A tyrosine, offering both an aromatic face and a hydrogen-bonding hydroxyl, sits on a helix of our target, a nucleoside deaminase from Haloprofundus.

Here is the target: MSSPNFDDFDHESHIREAFALAREAAGRGDRPFGSVLVRDDDIVEADSNRVVTENDIRRHPELHLAYRACREYDSAERAEMVMYTSTEPCPMCAGGMTSAGFGRVVYSVGGDEISEFTGSGPSVRSAEILDGTTSVVGPVLNDEGREIHREFDW

And here is our starting minibinder, 87 residues long: GKEEIIMLLVQLMKEGGNPDKEEAVADVKAHLNYMIDYFKENYDDENAEKAIKILEKYIKKVSGPDAEKQVIEIYFETMFEIMDIYN

Structure prediction before any mutation:
């Protein structure tokens, strides 16, 4: 069963939009994470991290978008979507994404890289959690994504 | 710790499956009960007591008349509330 033509989407453009959202979060005082959902190469949903400024752990952008997508789109529509995200989803967000059933997630900065910036990282990668549900592709524009974390005061 | 609790919640969502499945309500209920047993067997602190109360609340919701319409929200709200305890 083929997915939609995900390989034809403008991956770098969508990842750069996730970067812009990550920088918006940082400028607000949140951690620098941003994500978009794309269908037919158009951004249909976007979010940036609001965990600190809203005092709400649910506002990881990947988790929030997964929740919103489950409410607003049916499973066939969600399977046609790609999430583009500045940093690979953490285990919590990947868990929520199993319910969403997106066709693909594309990340810039991997979970195996995040400890370099934060001092800790996940023991389980998103591809392990999402196996059989959502394909995980990355890194894309890795140097640009890493620069966001270098700029941030961790 | 926190990562262990996160992975327990991830397993609830992964094995409870796609909320669009025919068995989604039964799977969620079974996994919520599994989590209660897990907390009872492996923890004996105040946080575990709070988590068990949250799980019991959502078992009542998933046992109610609108469970199929609510199953998606039950997955996410269970995760949200338990993560608030272990934040």
């Amino acid at each position: 069963m083929s997915s939609p033509n995900f390989d034809d989407f403008d991956h770098e453009s969508h990842i750069r939009e996730a970067f812009a959202l990550a920088r918006e979060a940082a400028g607000r005082g949140d951690r620098p994470f941003g994500s978009v959902l794309v269908r037919d190469d158009d951004i249909v949903e976007a979010d940036s991290n609001r965990v600190v400024t809203e005092n709400d752990i649910r506002r990881h952008p990947e988790l929030h978008l997964a929740y919103r997508a489950c409410r607003e789109y049916d499973s066939a529509e969600r399977a046609e979507m790609v999430m583009y995200t500045s940093t690979e989803p953490c285990p919590m967000c990947a868990g929520g994404m199993t319910s969403a059933g997106f066709g693909r997630v594309v990340y810039s900065v991997g979970g195996d890289e995040i400890s370099e910036f934060t001092g800790s990282g996940p023991s389980v990668r998103s591809a392990e959690i999402l196996d059989g549900t959502t394909s995980v592709v990355g890194p894309v524009l890795n140097d640009e994504g890493r620069e966001i974390h270098r700029e941030f005061d961790w | 710790g926190k990562e262990e609790i996160i992975m327990l919640l991830v397993q609830l969502m992964k094995e409870g499956g796609n909320p669009d499945k025919e068995e989604a309500v039964a799977d969620v209920k079974a996994h919520l009960n599994y989590m209660i047993d897990y907390f009872k067997e492996n923890y004996d602190d105040e946080n575990a007591e709070k988590a068990i109360k949250i799980l019991e609340k959502y078992i009542k919701k998933v046992s109610g008349p609108d469970a199929e319409k609510q199953v998606i929200e039950i997955y996410f709200e269970t995760m949200f509330e338990i993560m608030d305890i272990y934040n």

Every structure and binding effect you will meet is computed, and none is measured. That tyrosine is the target's Y67, and the starting binder has no reliable placement on the target. Each mutant is made from, and compared with, the best design so far, which we call the incumbent.

## Mutant 1: positions 14 and 18

Together, K14→N in the binder's helix 1 and N18→L in a loop reduce predicted affinity for the target. One removes a positive charge and the other makes a polar position greasy. Neither design docks convincingly, so contacts cannot tell us why.

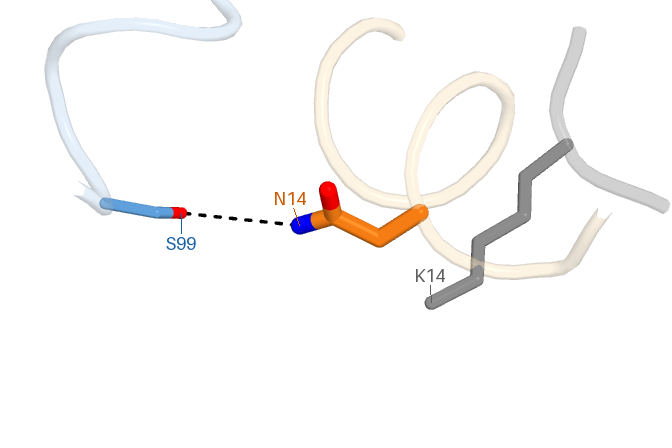
K14→N near target S99, with the old binder laid onto the new pose; the old side chain is gray, the new one orange and the target blue. In every panel, a dashed line is a polar contact in that particular model; only those that persist from model to model count as bonds in the text.

## Mutant 2: positions 76 and 80

With F76→W and F80→E in helix 4, predicted affinity is compromised. We enlarge one ring and trade another for a carboxylate, but still have no dependable structure to interpret. The starting design stays.

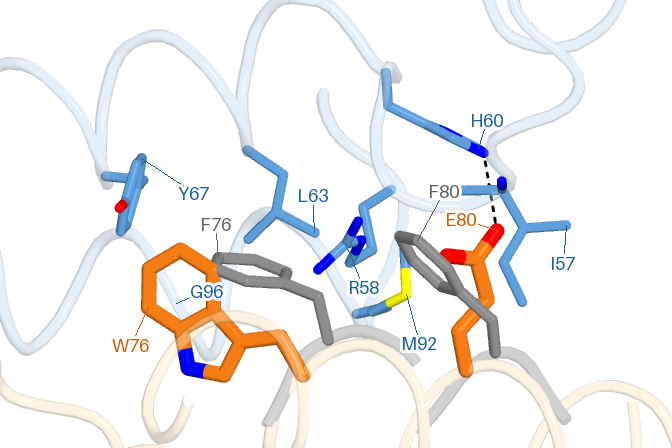
F76→W and F80→E near target R58, L63, Y67 and M92, with the old binder laid onto the new pose.

## Mutant 3: positions 13 and 73

After M13→F in helix 1 and E73→F in helix 4, modelled affinity improves, and a credible complex appears. The binder's F13 lies against target G95 and G96 and makes a backbone hydrogen bond to T98. Its F73 meets target Y67, C70 and R71.

Glycines leave backbone exposed for a flat ring to cover, and phenylalanine plausibly suits the tyrosine's neighborhood better than glutamate. We cannot divide the credit, and both mutations go forward.

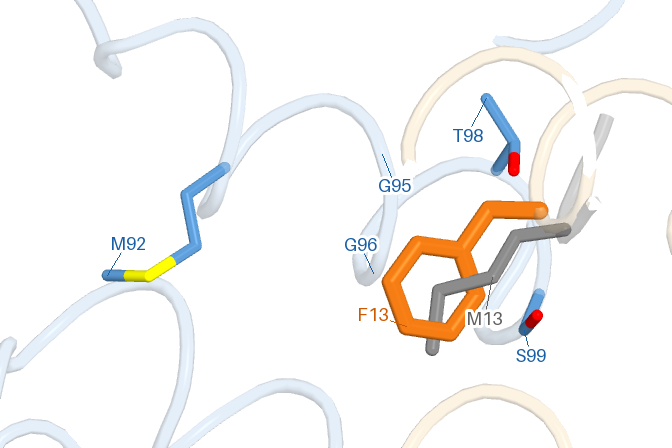
M13→F beside target G95, G96 and T98.

## Mutant 4: positions 67 and 87

The pairing of A67→G in helix 4 with N87→Q at the binder's end greatly enhances predicted affinity. Binder position 67 makes no lasting contact before or after, and Q87 adds only a graze with target N55.

The larger changes are elsewhere. Binder V10 moves from target P91 to G95, binder K14 reaches target I129, and F13 leaves the target's glycines. Binder Y75 gains a hydrogen bond to the backbone of target M92. Perhaps the binder settles differently, though we cannot say which mutation is responsible. The incumbent takes both.

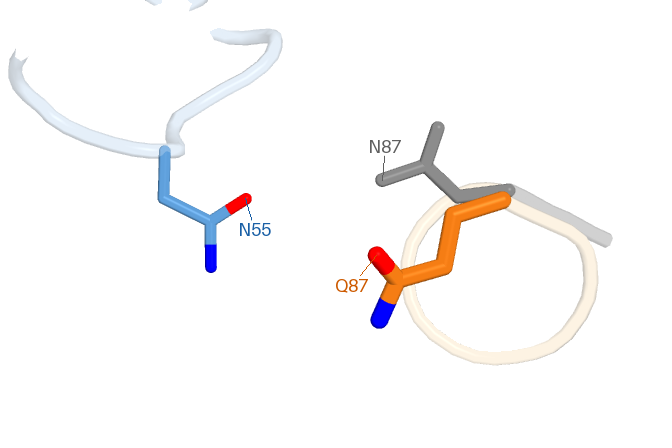
N87→Q beside target N55.

## Mutant 5: position 6

With I6→V in helix 1, computed affinity is badly compromised. Isoleucine rests on target M92, while valine touches both P91 and M92. Yet binder Y75 loses its hydrogen bond and its packing against target G95 and G96. The shorter side chain may draw helix 1 inward at the expense of helix 4.

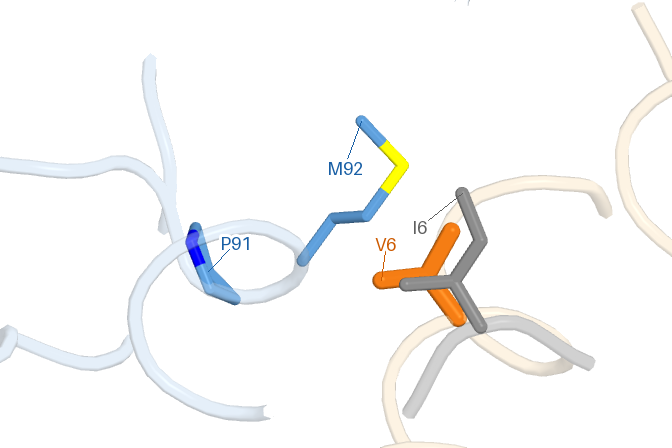
I6→V against target P91 and M92.

## Mutant 6: positions 14 and 76

After K14→R and F76→N, predicted affinity falls steeply, and the binder no longer docks reliably. In the incumbent, K14 leans on target I129, and F76 fills a pocket lined by target L63, A66, Y67, C70, G96 and S99. A small polar amide in that largely hydrophobic space is the likelier culprit, although arginine is not tested alone.

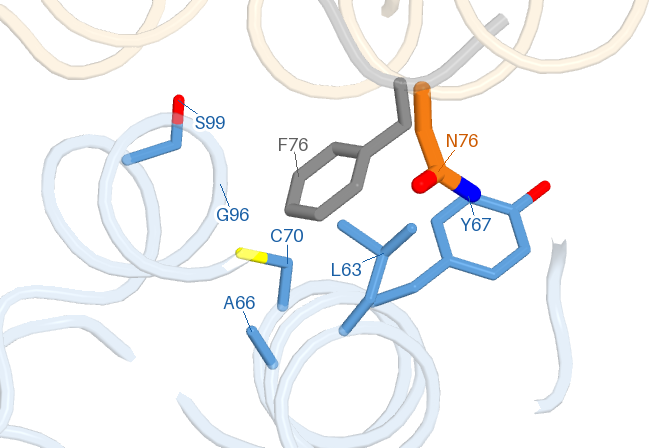
F76→N among target L63, A66, Y67 and C70, with the mutant laid onto the incumbent's pose.

## Mutant 7: position 17

The G17→A substitution, in a binder loop, sharply reduces modelled affinity. Glycine brushes target S99, whereas alanine brushes T98. Binder F13 and M79 pick up target G95 and L63 respectively, but binder M7 loses target P91, and K14 loses target I129. Glycine may permit a turn that keeps helix 1 in place.

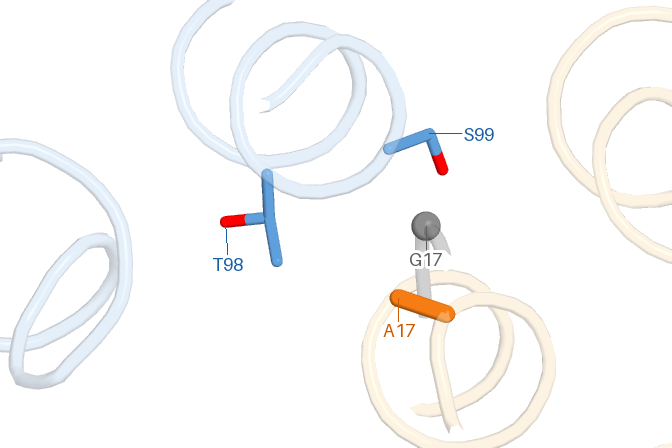
G17→A near target T98 and S99.

## Mutant 8: position 7

With M7→P, expected affinity is severely compromised. Methionine lies against target P91 and V124, while the mutant finds no trustworthy placement. Proline lacks both methionine's reach and a backbone amide hydrogen, so it probably costs packing and distorts helix 1.

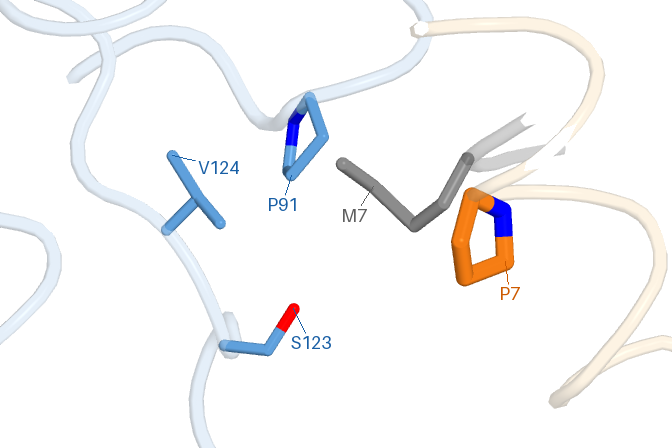
M7→P near target P91, S123 and V124, with the mutant laid onto the incumbent's pose.

## Mutant 9: positions 73 and 76

After F73→Y and F76→L, computed affinity is much lower, and the docking becomes uncertain. We add a hydroxyl to the ring beside target Y67, C70 and R71, and remove the ring from the neighboring pocket. Leucine may be too small despite being hydrophobic, but either mutation could contribute.

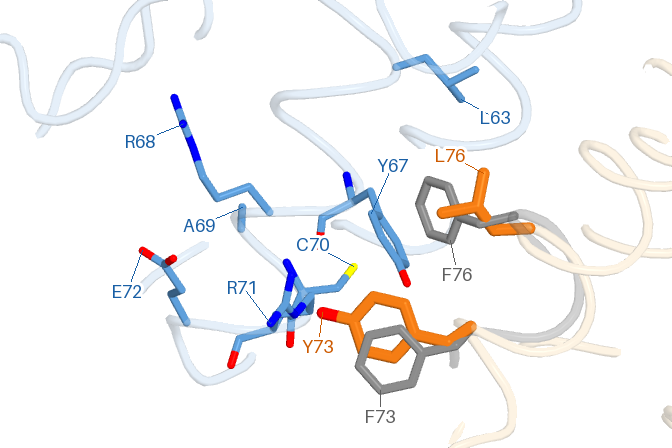
F73→Y and F76→L near target L63, Y67, C70 and R71, with the mutant laid onto the incumbent's pose.

## Mutant 10: positions 23 and 67

Combining E23→K in a loop with G67→A in helix 4 greatly reduces predicted affinity. Neither binder position holds a contact in either design. However, binder F13 returns to the target's glycines, Y75 loses its hydrogen bond and target G95, and M7 loses target P91. A new hydrogen bond from binder K14 to the backbone of target I129 evidently does not compensate.

This partly undoes the shift in mutant 4, suggesting that the binder's G67 matters, though the charge reversal clouds that reading.

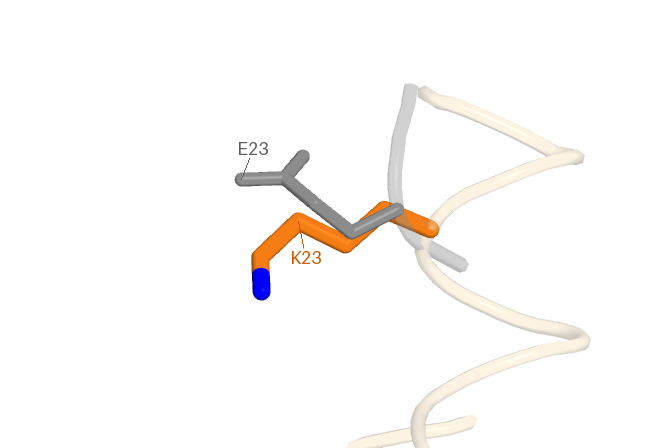
E23→K, with no target residue close enough to draw.

## Mutant 11: positions 6 and 7

With I6→L and M7→K, modelled affinity is heavily compromised, and no convincing complex emerges. The original pair covers target M92, P91 and V124. Lysine probably pays for bringing a charge to that nonpolar patch, and leucine's different branching may add to the cost.

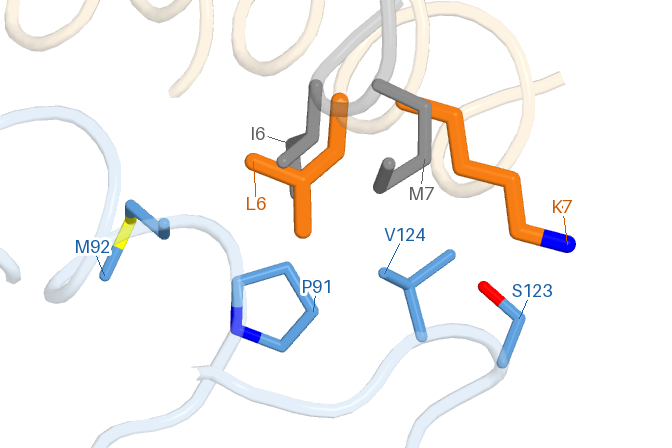
I6→L and M7→K near target P91, M92 and V124, with the mutant laid onto the incumbent's pose.

## Mutant 12: position 76

After F76→V, predicted affinity drops sharply, and reliable docking is lost. Here the position changes alone. Valine is hydrophobic but short and less comfortable in a helix, and it presumably cannot span the pocket from target L63 to S99 as phenylalanine does.

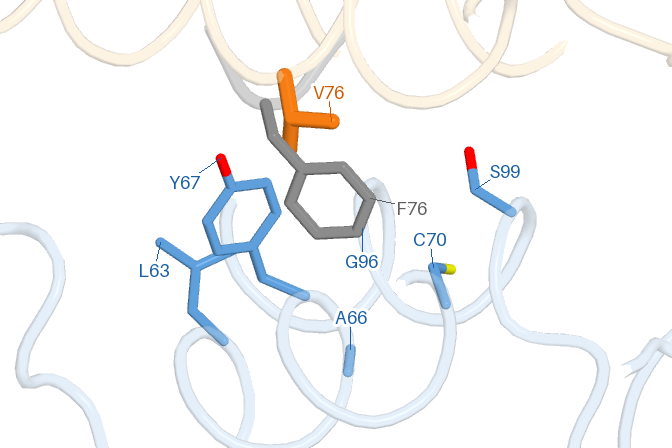
F76→V among target L63, Y67, C70 and S99, with the mutant laid onto the incumbent's pose.

## Mutant 13: position 79

The M79→L substitution in helix 4 enhances computed affinity. Methionine touches target M92; leucine keeps that contact and adds L63. Binder E77 also comes to rest against target Y67. A branched hydrophobic side chain seems to fit better between its nonpolar partners, and this mutant becomes the incumbent.

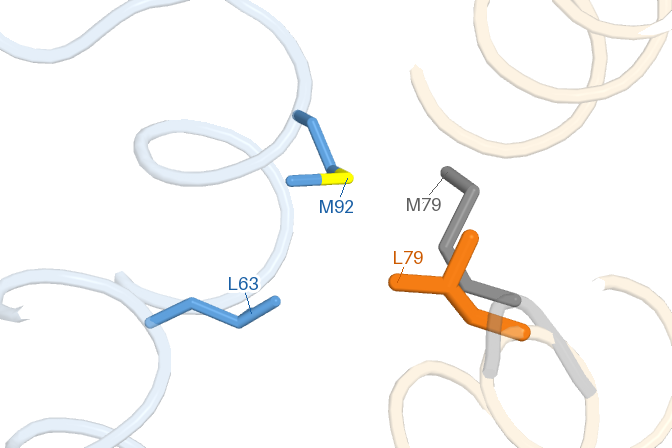
M79→L beside target L63 and M92.

## Mutant 14: positions 6 and 80

With I6→N and F80→K, predicted affinity is strongly compromised. Asparagine only skims target M92, where isoleucine packs. Phenylalanine covers target R58, L63 and Y67, but lysine keeps just R58, a like charge. Binder F76 also slips from target C70 and S99, and E77 from target Y67. Both mutations plausibly hurt by giving up hydrophobic packing.

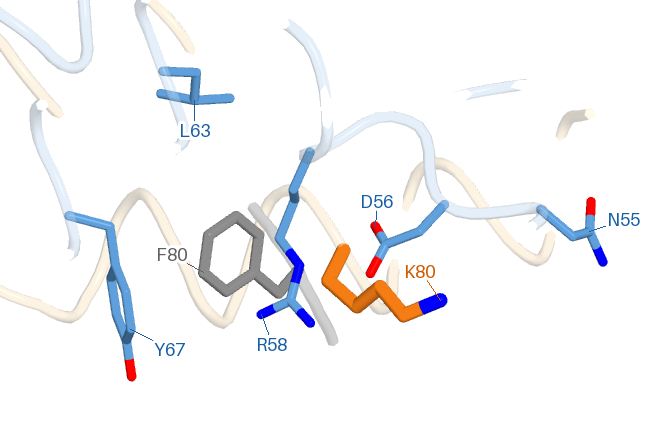
F80→K near target R58, L63 and Y67.

## Mutant 15: position 31

After H31→F in helix 2, modelled affinity is far lower. Neither side chain keeps a contact with the target. Binder F13 gains target S99 while binder I72 loses it, and E77 leaves target Y67. Altered packing within the binder may be responsible, but the contacts do not settle it.

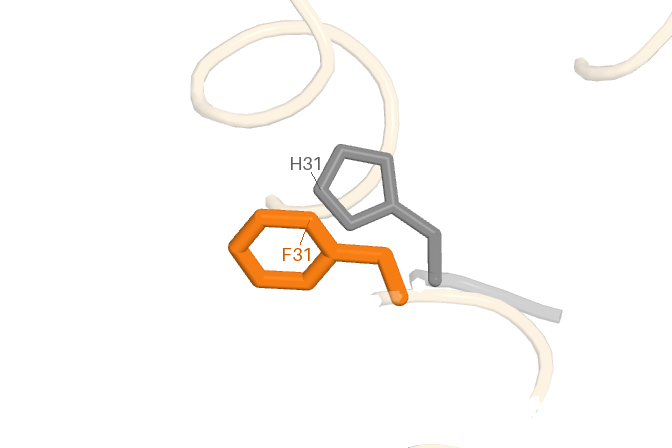
H31→F, with no target residue close enough to draw.

## What this target wants

The best design overall is mutant 13, which carries M13→F, A67→G, E73→F, M79→L and N87→Q. It has a confidently modelled interface and is predicted to bind far better than the start.

Here is its sequence: GKEEIIMLLVQLFKEGGNPDKEEAVADVKAHLNYMIDYFKENYDDENAEKAIKILEKYIKKVSGPDGEKQVIFIYFETLFEIMDIYQ

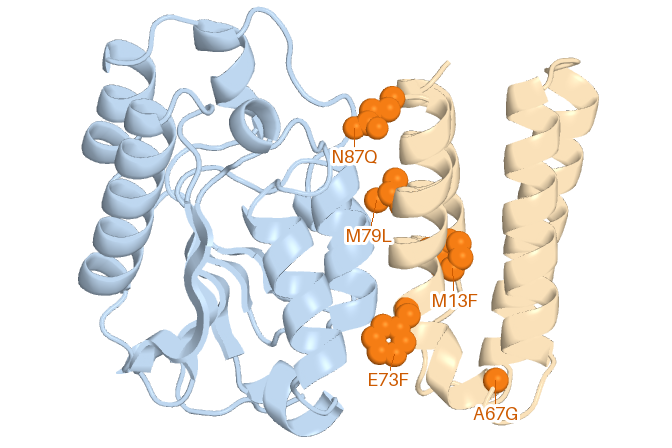
The final complex, with the target pale blue, the binder pale orange and side chains that differ from the start as orange spheres.

The predictions favor an aromatic face on helix 4, with F76 in the pocket and F73 and F80 flanking target Y67. They favor leucine at 79, between target L63 and M92, and retain Y75, which covers the target's glycines and hydrogen-bonds to the M92 backbone. Around these, at positions never mutated, binder I72 meets target C70 and S99, and binder M83 meets target I57. Binder E77 hydrogen-bonds to target Y67, and D84 forms a salt bridge with target R58.

On helix 1, the predictions favor isoleucine at 6 and methionine at 7 against target M92 and P91, with binder V10 and K14 reaching target I129. Glycine is preferred at 17 and, less certainly, at 67. The predictions argue against shrinking positions 6 or 76, placing proline at 7, or bringing polar side chains onto the nonpolar patches. They also favor keeping the binder's H31, even though it makes no steady contact with the target.